User: The target is a DUF4352 domain-containing protein from Pontibacter: MKTKLTLTCAIAALAALASCGKKDEVAPKPIAVDKTVEFKVFASKDYSKSYQADDEVRIYLSIRRRNKKTLESTVVFDTTFYKKLKELPLESNPITINKKISNVIVEDEWVDIGSGARVGGFGYGGTQPFPEDETVKSIEVEW
The starting nanobody, numbered sequentially along its chain, is: QVQLQESGGGLVQPGGSLRLSCAASGTIDSLLYIGWYRQAPGKERELVASIRKSTIKMYAESVEGRFTISRDNVKNTLYLQMNSLKPEDTAMYYCRDLDSDSWGQGTQVTVSS

Predicted complex (target, then binder):
Amino acid sequence: MKTKLTLTCAIAALAALASCGKKDEVAPKPIAVDKTVEFKVFASKDYSKSYQADDEVRIYLSIRRRNKKTLESTVVFDTTFYKKLKELPLESNPITINKKISNVIVEDEWVDIGSGARVGGFGYGGTQPFPEDETVKSIEVEW
Amino acid sequence: QVQLQESGGGLVQPGGSLRLSCAASGTIDSLLYIGWYRQAPGKERELVASIRKSTIKMYAESVEGRFTISRDNVKNTLYLQMNSLKPEDTAMYYCRDLDSDSWGQGTQVTVSS
């Protein structure tokens, strides 16, 4: 608009009447927080003696940021890996993958967590939101 | 030991729904690993859906989104809600306790016009 010293104030009057004189002396910055997803991958039992011991489980893990206004999403983390069932640890000593999401602005965005496990065409998968009032979320991927 | 008894099979038209039940006796345990298998004529039994710890639900891709496994821990009963049924879902459906390797007797599901 105009030179901000004198002119800015006036035009705010068209769309922002009194707001012109009421400068955003304190434009609140959105609160940004770091969040961490902890993926824990493990087997429900020891598969080393199972007839399925050499079957491969496909593990899918993902983290996306999704804008609440536009609904567009950005991939933060997306990985797929395979393990033989006999190689999966038990819950007491899981495969742990930690991923940090920096500068999350909960007023502006959702954080969506994806996980799944499949052997051939059988298994599970889906997404869930990172709770807005938490900074660490643990996700179990059990087979 | 666990004894399993299926019910709820029948004849239904394509697009229809059925709910199968599997009553379990002798065990009150939310840790049961229990599931539904099916066997079409001339085919091997295939695992269709399973539930572990009453919360971890797994499905074959061919039924995911159409079938829902659930469990009533008070009644010790496993359910398979089958929606949008297709002719290829025609099979004998069996309940199985995968930890003790106990099987039910089966209930027939036939999807035909």

Model: All structures and effects on binding here are computed, reflecting how a prediction model judges the interface, and none is measured.

User: The first step changes the binder's I to R at position 56, in CDR2, where isoleucine rests against target Y124 and E142. Comment on whether this favours or disfavours binding.

Model: It is predicted to favour binding, and becomes the current lead. R56 still meets Y124 and hydrogen-bonds to the backbone of target E140, while binder Y33 gains contact with target S44 and K45. Arginine's long stem and polar tip probably let it cover the ring and reach the backbone together.

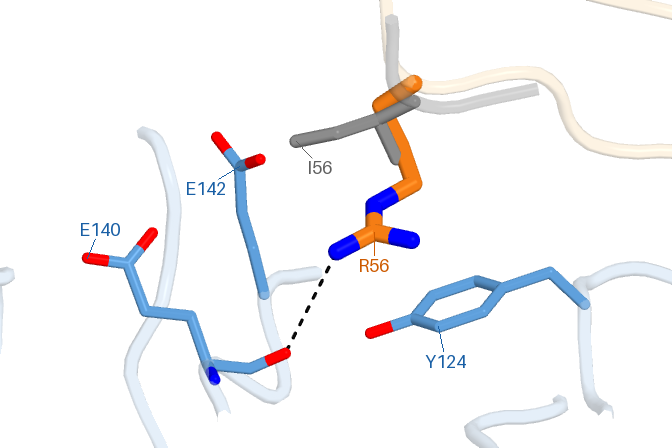
I to R at position 56, with the old side chain gray, the new one orange, and target Y124, E140 and E142 blue. Only one of the repeated predictions is pictured each time, with dashes for its possible hydrogen bonds; a bond that most other predictions lack is treated as absent in the text.

User: Binder S50, in CDR2, only grazes target F122. Would ordering S to K at position 50 give me a better binder?

Model: No, a worse one is predicted. K50 settles against F122 and binder R52 gains a salt bridge to target E142, but binder Y33 loses its packing against target K45, and binder D99 its salt bridge there. Those losses may outweigh the gains.

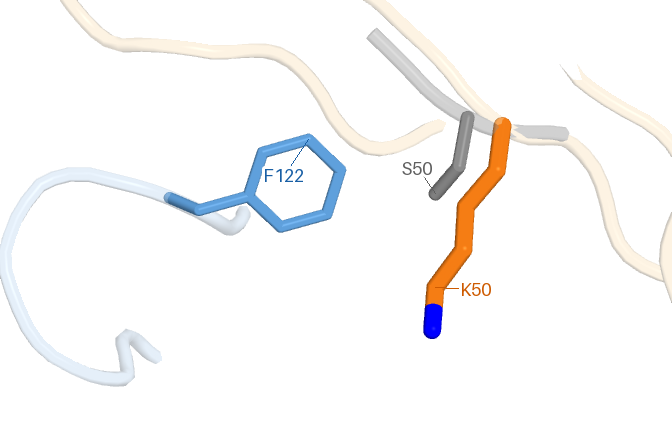
S to K at position 50, beside target F122.

User: Binder M58, in CDR2, nestles among target F122, G123, Y124 and W143. Does M to V at position 58 make a weaker or stronger partner?

Model: Much weaker, the predictions suggest. No reliable pose emerges; short, branched valine may be unable to span this aromatic patch.

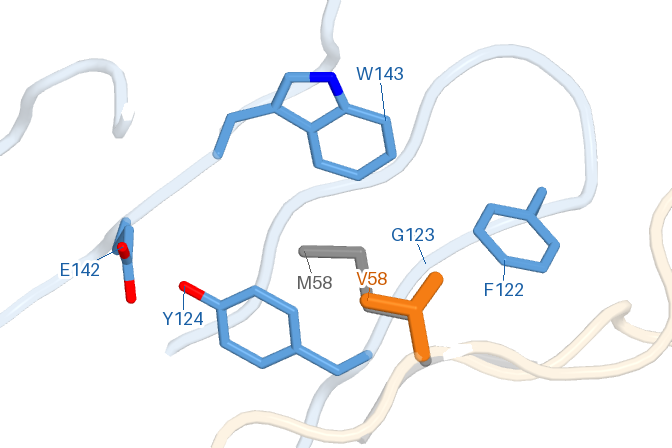
M to V at position 58, overlaid on the earlier pose near target F122, Y124 and W143.

User: Binder S50 skims target F122, and binder R52 hydrogen-bonds to target S44. Might S to K at position 50 with R to L at position 52 be expected to bind more poorly?

Model: No; the pair is expected to bind better, and becomes the current lead. K50 lies against F122, and L52 against target S44 and E142. Since K50 alone fares worse, L52 makes the difference here, perhaps by removing a positive charge close to the new lysine.

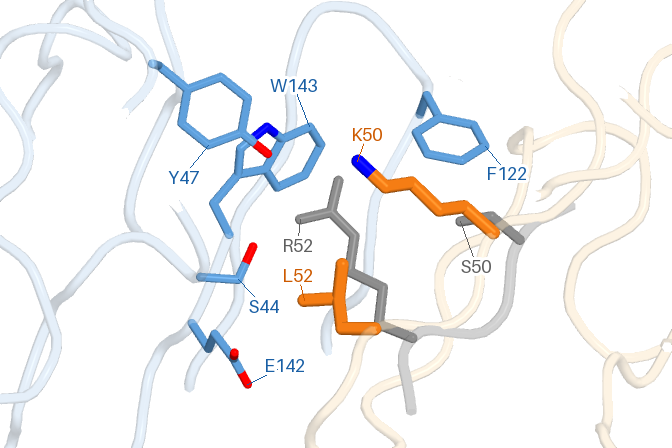
S to K at position 50 and R to L at position 52, with target S44, F122 and E142.

User: Binder M58 still contacts target F122, G123, Y124 and W143. Does M to H at position 58 favour or disfavour binding?

Model: It strongly disfavours predicted binding. The complex cannot be modelled with confidence, but histidine may be too polar for this patch.

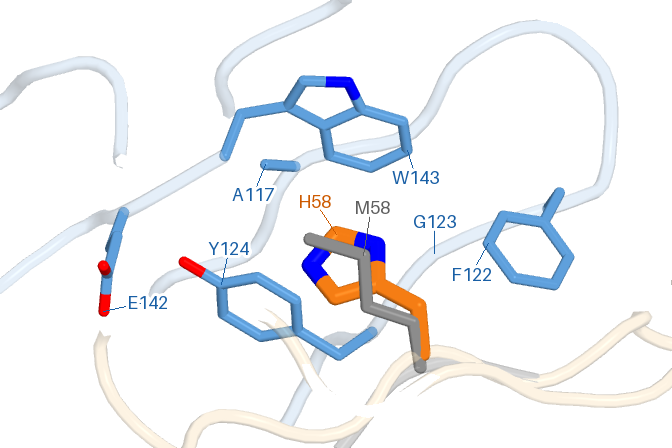
M to H at position 58, overlaid on the earlier pose near target F122, Y124 and W143.

User: The next step combines Y to E at position 33, S to M at position 54 and R to W at position 56. Binder Y33, in CDR1, leans on target K45, S54 hydrogen-bonds to target E142, and R56 engages target Y124 and E140. Would this give me a better binder?

Model: No, a far worse one is predicted, with no trustworthy pose. Losing the hydrogen bonds from S54 and R56 could explain it, though no single change can be blamed.

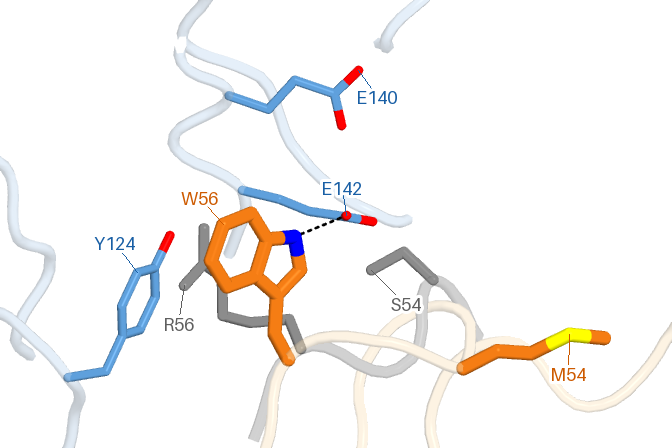
S to M at position 54 and R to W at position 56, with target Y124, E140 and E142.

User: Binder R56 spans target Y124 and the E140 backbone. Is the variant with R to N at position 56 a weaker or stronger partner?

Model: Far weaker, by prediction. N56 only brushes those residues, and new hydrogen bonds from binder S54 to target E142 and binder D99 to target S50 do not compensate. Asparagine seems too short to replace arginine.

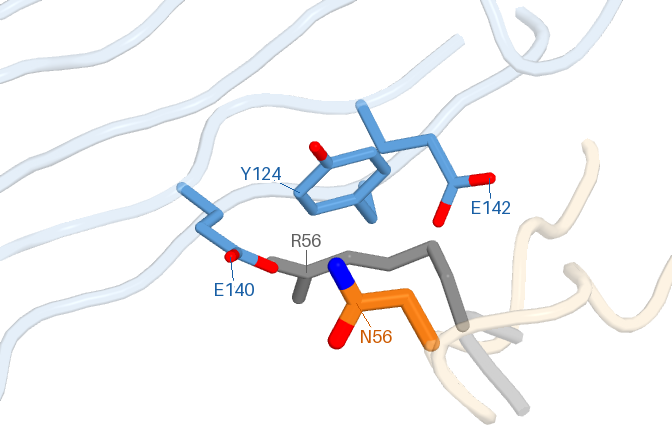
R to N at position 56, with target Y124, E140 and E142.

User: Consider D to S at position 29, Y to E at position 33 and M to F at position 58. Binder D29, in CDR1, has no lasting contact, Y33 touches target K45, and M58 sits in the aromatic patch. Might this bind more poorly?

Model: No; better binding is expected, and all three changes enter the current lead. E33 stays against K45, adding a salt bridge to it and a hydrogen bond to target Y47. F58 keeps methionine's contacts, and binder Y37 gains a hydrogen bond to target Y51. S29 still has no stable partner. Charge pairing and aromatic packing plausibly help, but their contributions cannot be separated.

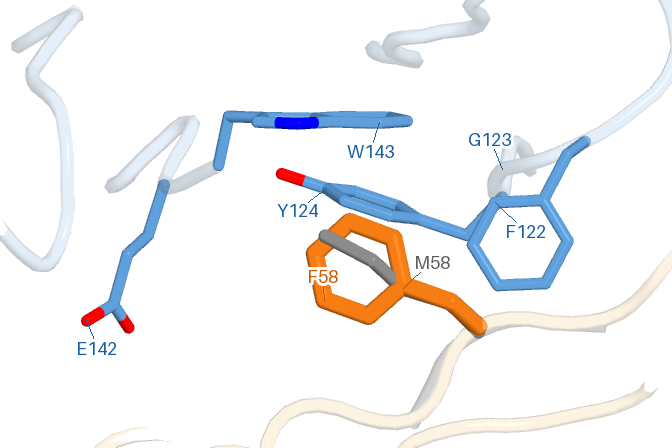
M to F at position 58, among target F122, G123, Y124 and W143.

User: Binder S54 bonds to target E142, R56 holds target Y124 and E140, and L98, in CDR3, grazes target K45. Comment on how S to G at position 54, R to G at position 56 and L to E at position 98 together affect binding.

Model: They are predicted to disfavour it heavily, leaving no dependable pose. The glycines remove contacting side chains and may also loosen CDR2.

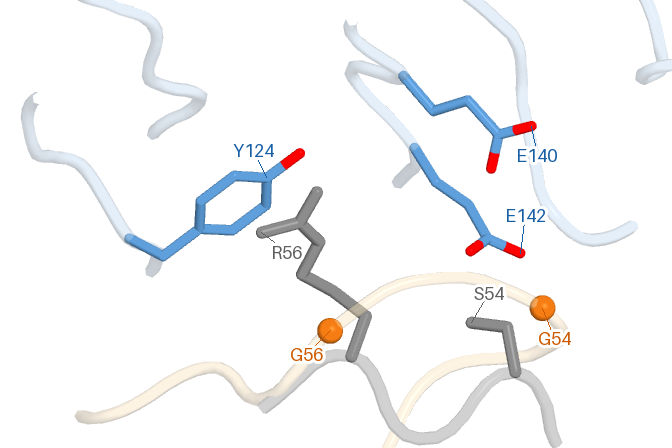
S to G at position 54 and R to G at position 56, overlaid on the earlier pose near target Y124, E140 and E142.

User: Binder R56 reaches target Y124 and E140, while F58 occupies the aromatic patch. Would ordering R to K at position 56 with F to I at position 58 give me a better binder?

Model: No, a much worse one is expected, and its placement is uncertain. Lysine keeps the charge but not arginine's broad bonding tip, and isoleucine lacks a ring; either could matter.

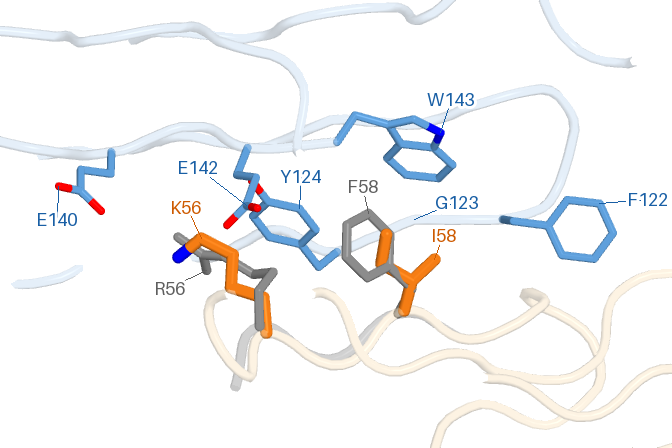
R to K at position 56 and F to I at position 58, with target F122, Y124, E140 and W143.

User: Binder L52 touches target E142, R56 meets target Y124 and E140, and Y59 pairs backbones with target G123. Do L to Y at position 52, R to Y at position 56 and Y to W at position 59 make a weaker or stronger partner?

Model: A far weaker one, as modelled. Without a credible pose, crowding of CDR2 by bulky rings is only a guess.

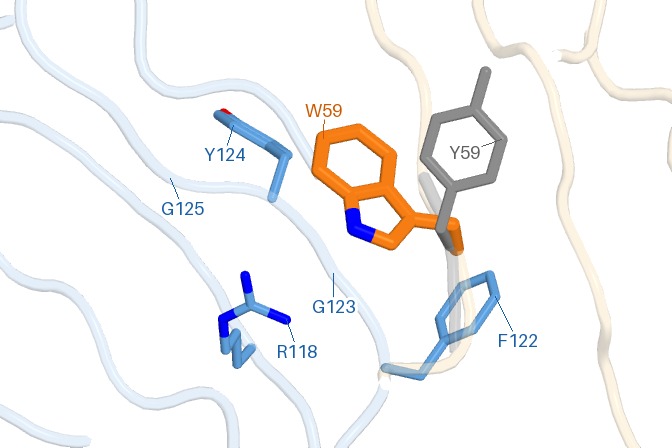
Y to W at position 59, overlaid on the earlier pose near target R118, F122 and G123.

User: Binder F58 contacts target F122, G123, Y124 and W143. Might F to I at position 58 alone bind more poorly?

Model: Yes, much poorer binding is expected. I58 keeps the others but loses Y124. Binder L52 and A60 pick up target W143 and F122, respectively, yet binder Y37, K50 and D99 lose their links to target Y51, F122 and K45. A side chain branching near the backbone may fit badly and shift the interface.

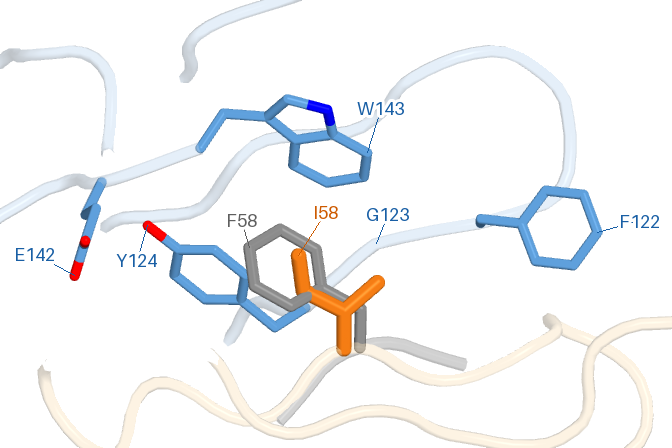
F to I at position 58, among target F122, Y124 and W143.

User: Binder R56 contacts target Y124 and E140, and Y59 bonds to target G123. Does R to Y at position 56 with Y to N at position 59 favour or disfavour binding?

Model: It sharply disfavours computed binding, and no convincing pose appears. Losing arginine's bond to E140 is a possible cause, though N59 may contribute.

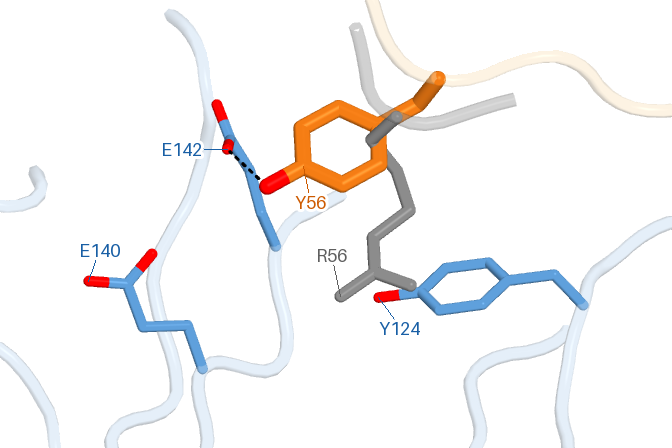
R to Y at position 56, with target Y124, E140 and E142.

User: Binder L52 rests on target E142, F58 on the aromatic patch, and Y59 bonds to target G123. Would L to S at position 52, F to K at position 58 and Y to F at position 59 give me a better binder?

Model: No, the prediction is far worse. K58 and F59 preserve the old contacts, but S52 hardly reaches E142, and binder Y37 loses its bond to target Y51. Burying lysine's charge among aromatic rings may be costly even with contacts intact.

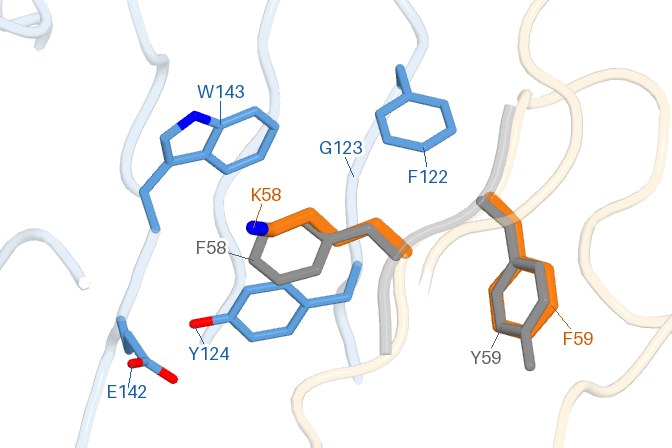
F to K at position 58 and Y to F at position 59, with target F122, G123 and Y124.

User: With binder F58 against target F122, G123, Y124 and W143, does F to V at position 58 make a weaker or stronger partner?

Model: Much weaker, according to the prediction, with no secure pose. Valine again seems too small for the patch.

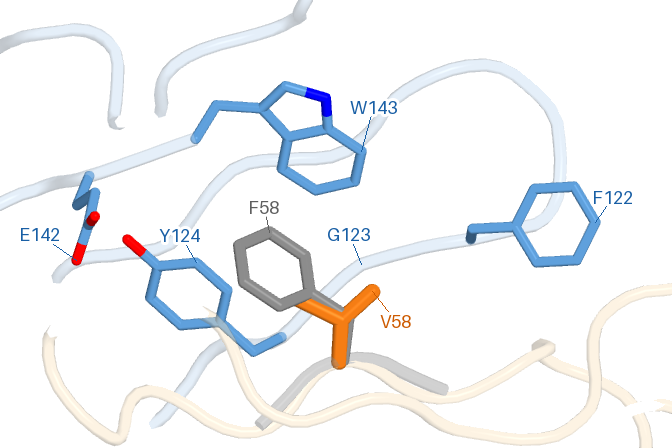
F to V at position 58, among target F122, Y124 and W143.

User: Binder R56 engages target Y124 and E140, F58 the aromatic patch, and Y59 target G123. Might R to P at position 56, F to Y at position 58 and Y to R at position 59 bind more poorly?

Model: Yes, far poorer binding is expected, and the pose is unresolved. Proline could distort the backbone, or tyrosine's hydroxyl could fit badly, but this step isolates neither.

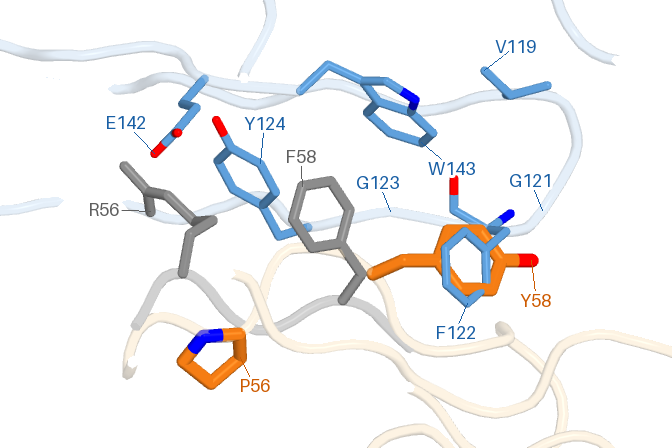
R to P at position 56 and F to Y at position 58, overlaid on the earlier pose near target F122, Y124 and W143.

User: Which design comes out best overall?

Model: The current lead, carrying S29, E33, K50, L52, R56 and F58, has a confidently modelled interface and is predicted to bind far better than the start: QVQLQESGGGLVQPGGSLRLSCAASGTISSLLEIGWYRQAPGKERELVAKILKSTRKFYAESVEGRFTISRDNVKNTLYLQMNSLKPEDTAMYYCRDLDSDSWGQGTQVTVSS

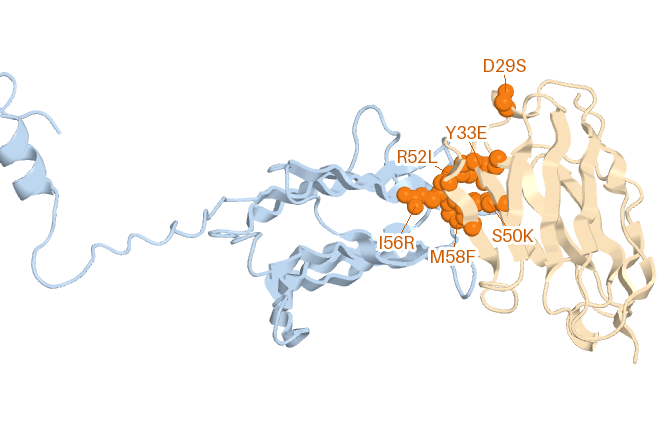
The final complex, with the target pale blue, the binder pale orange, and side chains that differ from the start as orange spheres.

User: What does this target want from a binder?

Model: The predictions favour an interface centred on CDR2. Position 58 suits phenylalanine or methionine, hydrophobic side chains that reach across target F122, G123, Y124 and W143. Position 56 suits arginine, lying along target Y124 and bonding to the E140 backbone. Binder K50, against target F122 and Y47, is favoured alongside L52, while S54 bonds to target E142.

Around that core, the best model pairs acidic binder residues with target bases: E33 and D99 with K45, and E64 with R118. Binder Y59 and E61 make backbone bonds to target G123 and G121, and framework Y37 and L47 meet target Y51 and F122.

The predictions argue against valine, isoleucine or histidine at 58, asparagine at 56, and K50 alongside R52. Other replacements for R56 or F58 also fare badly, though only in combinations, so their individual effects remain uncertain.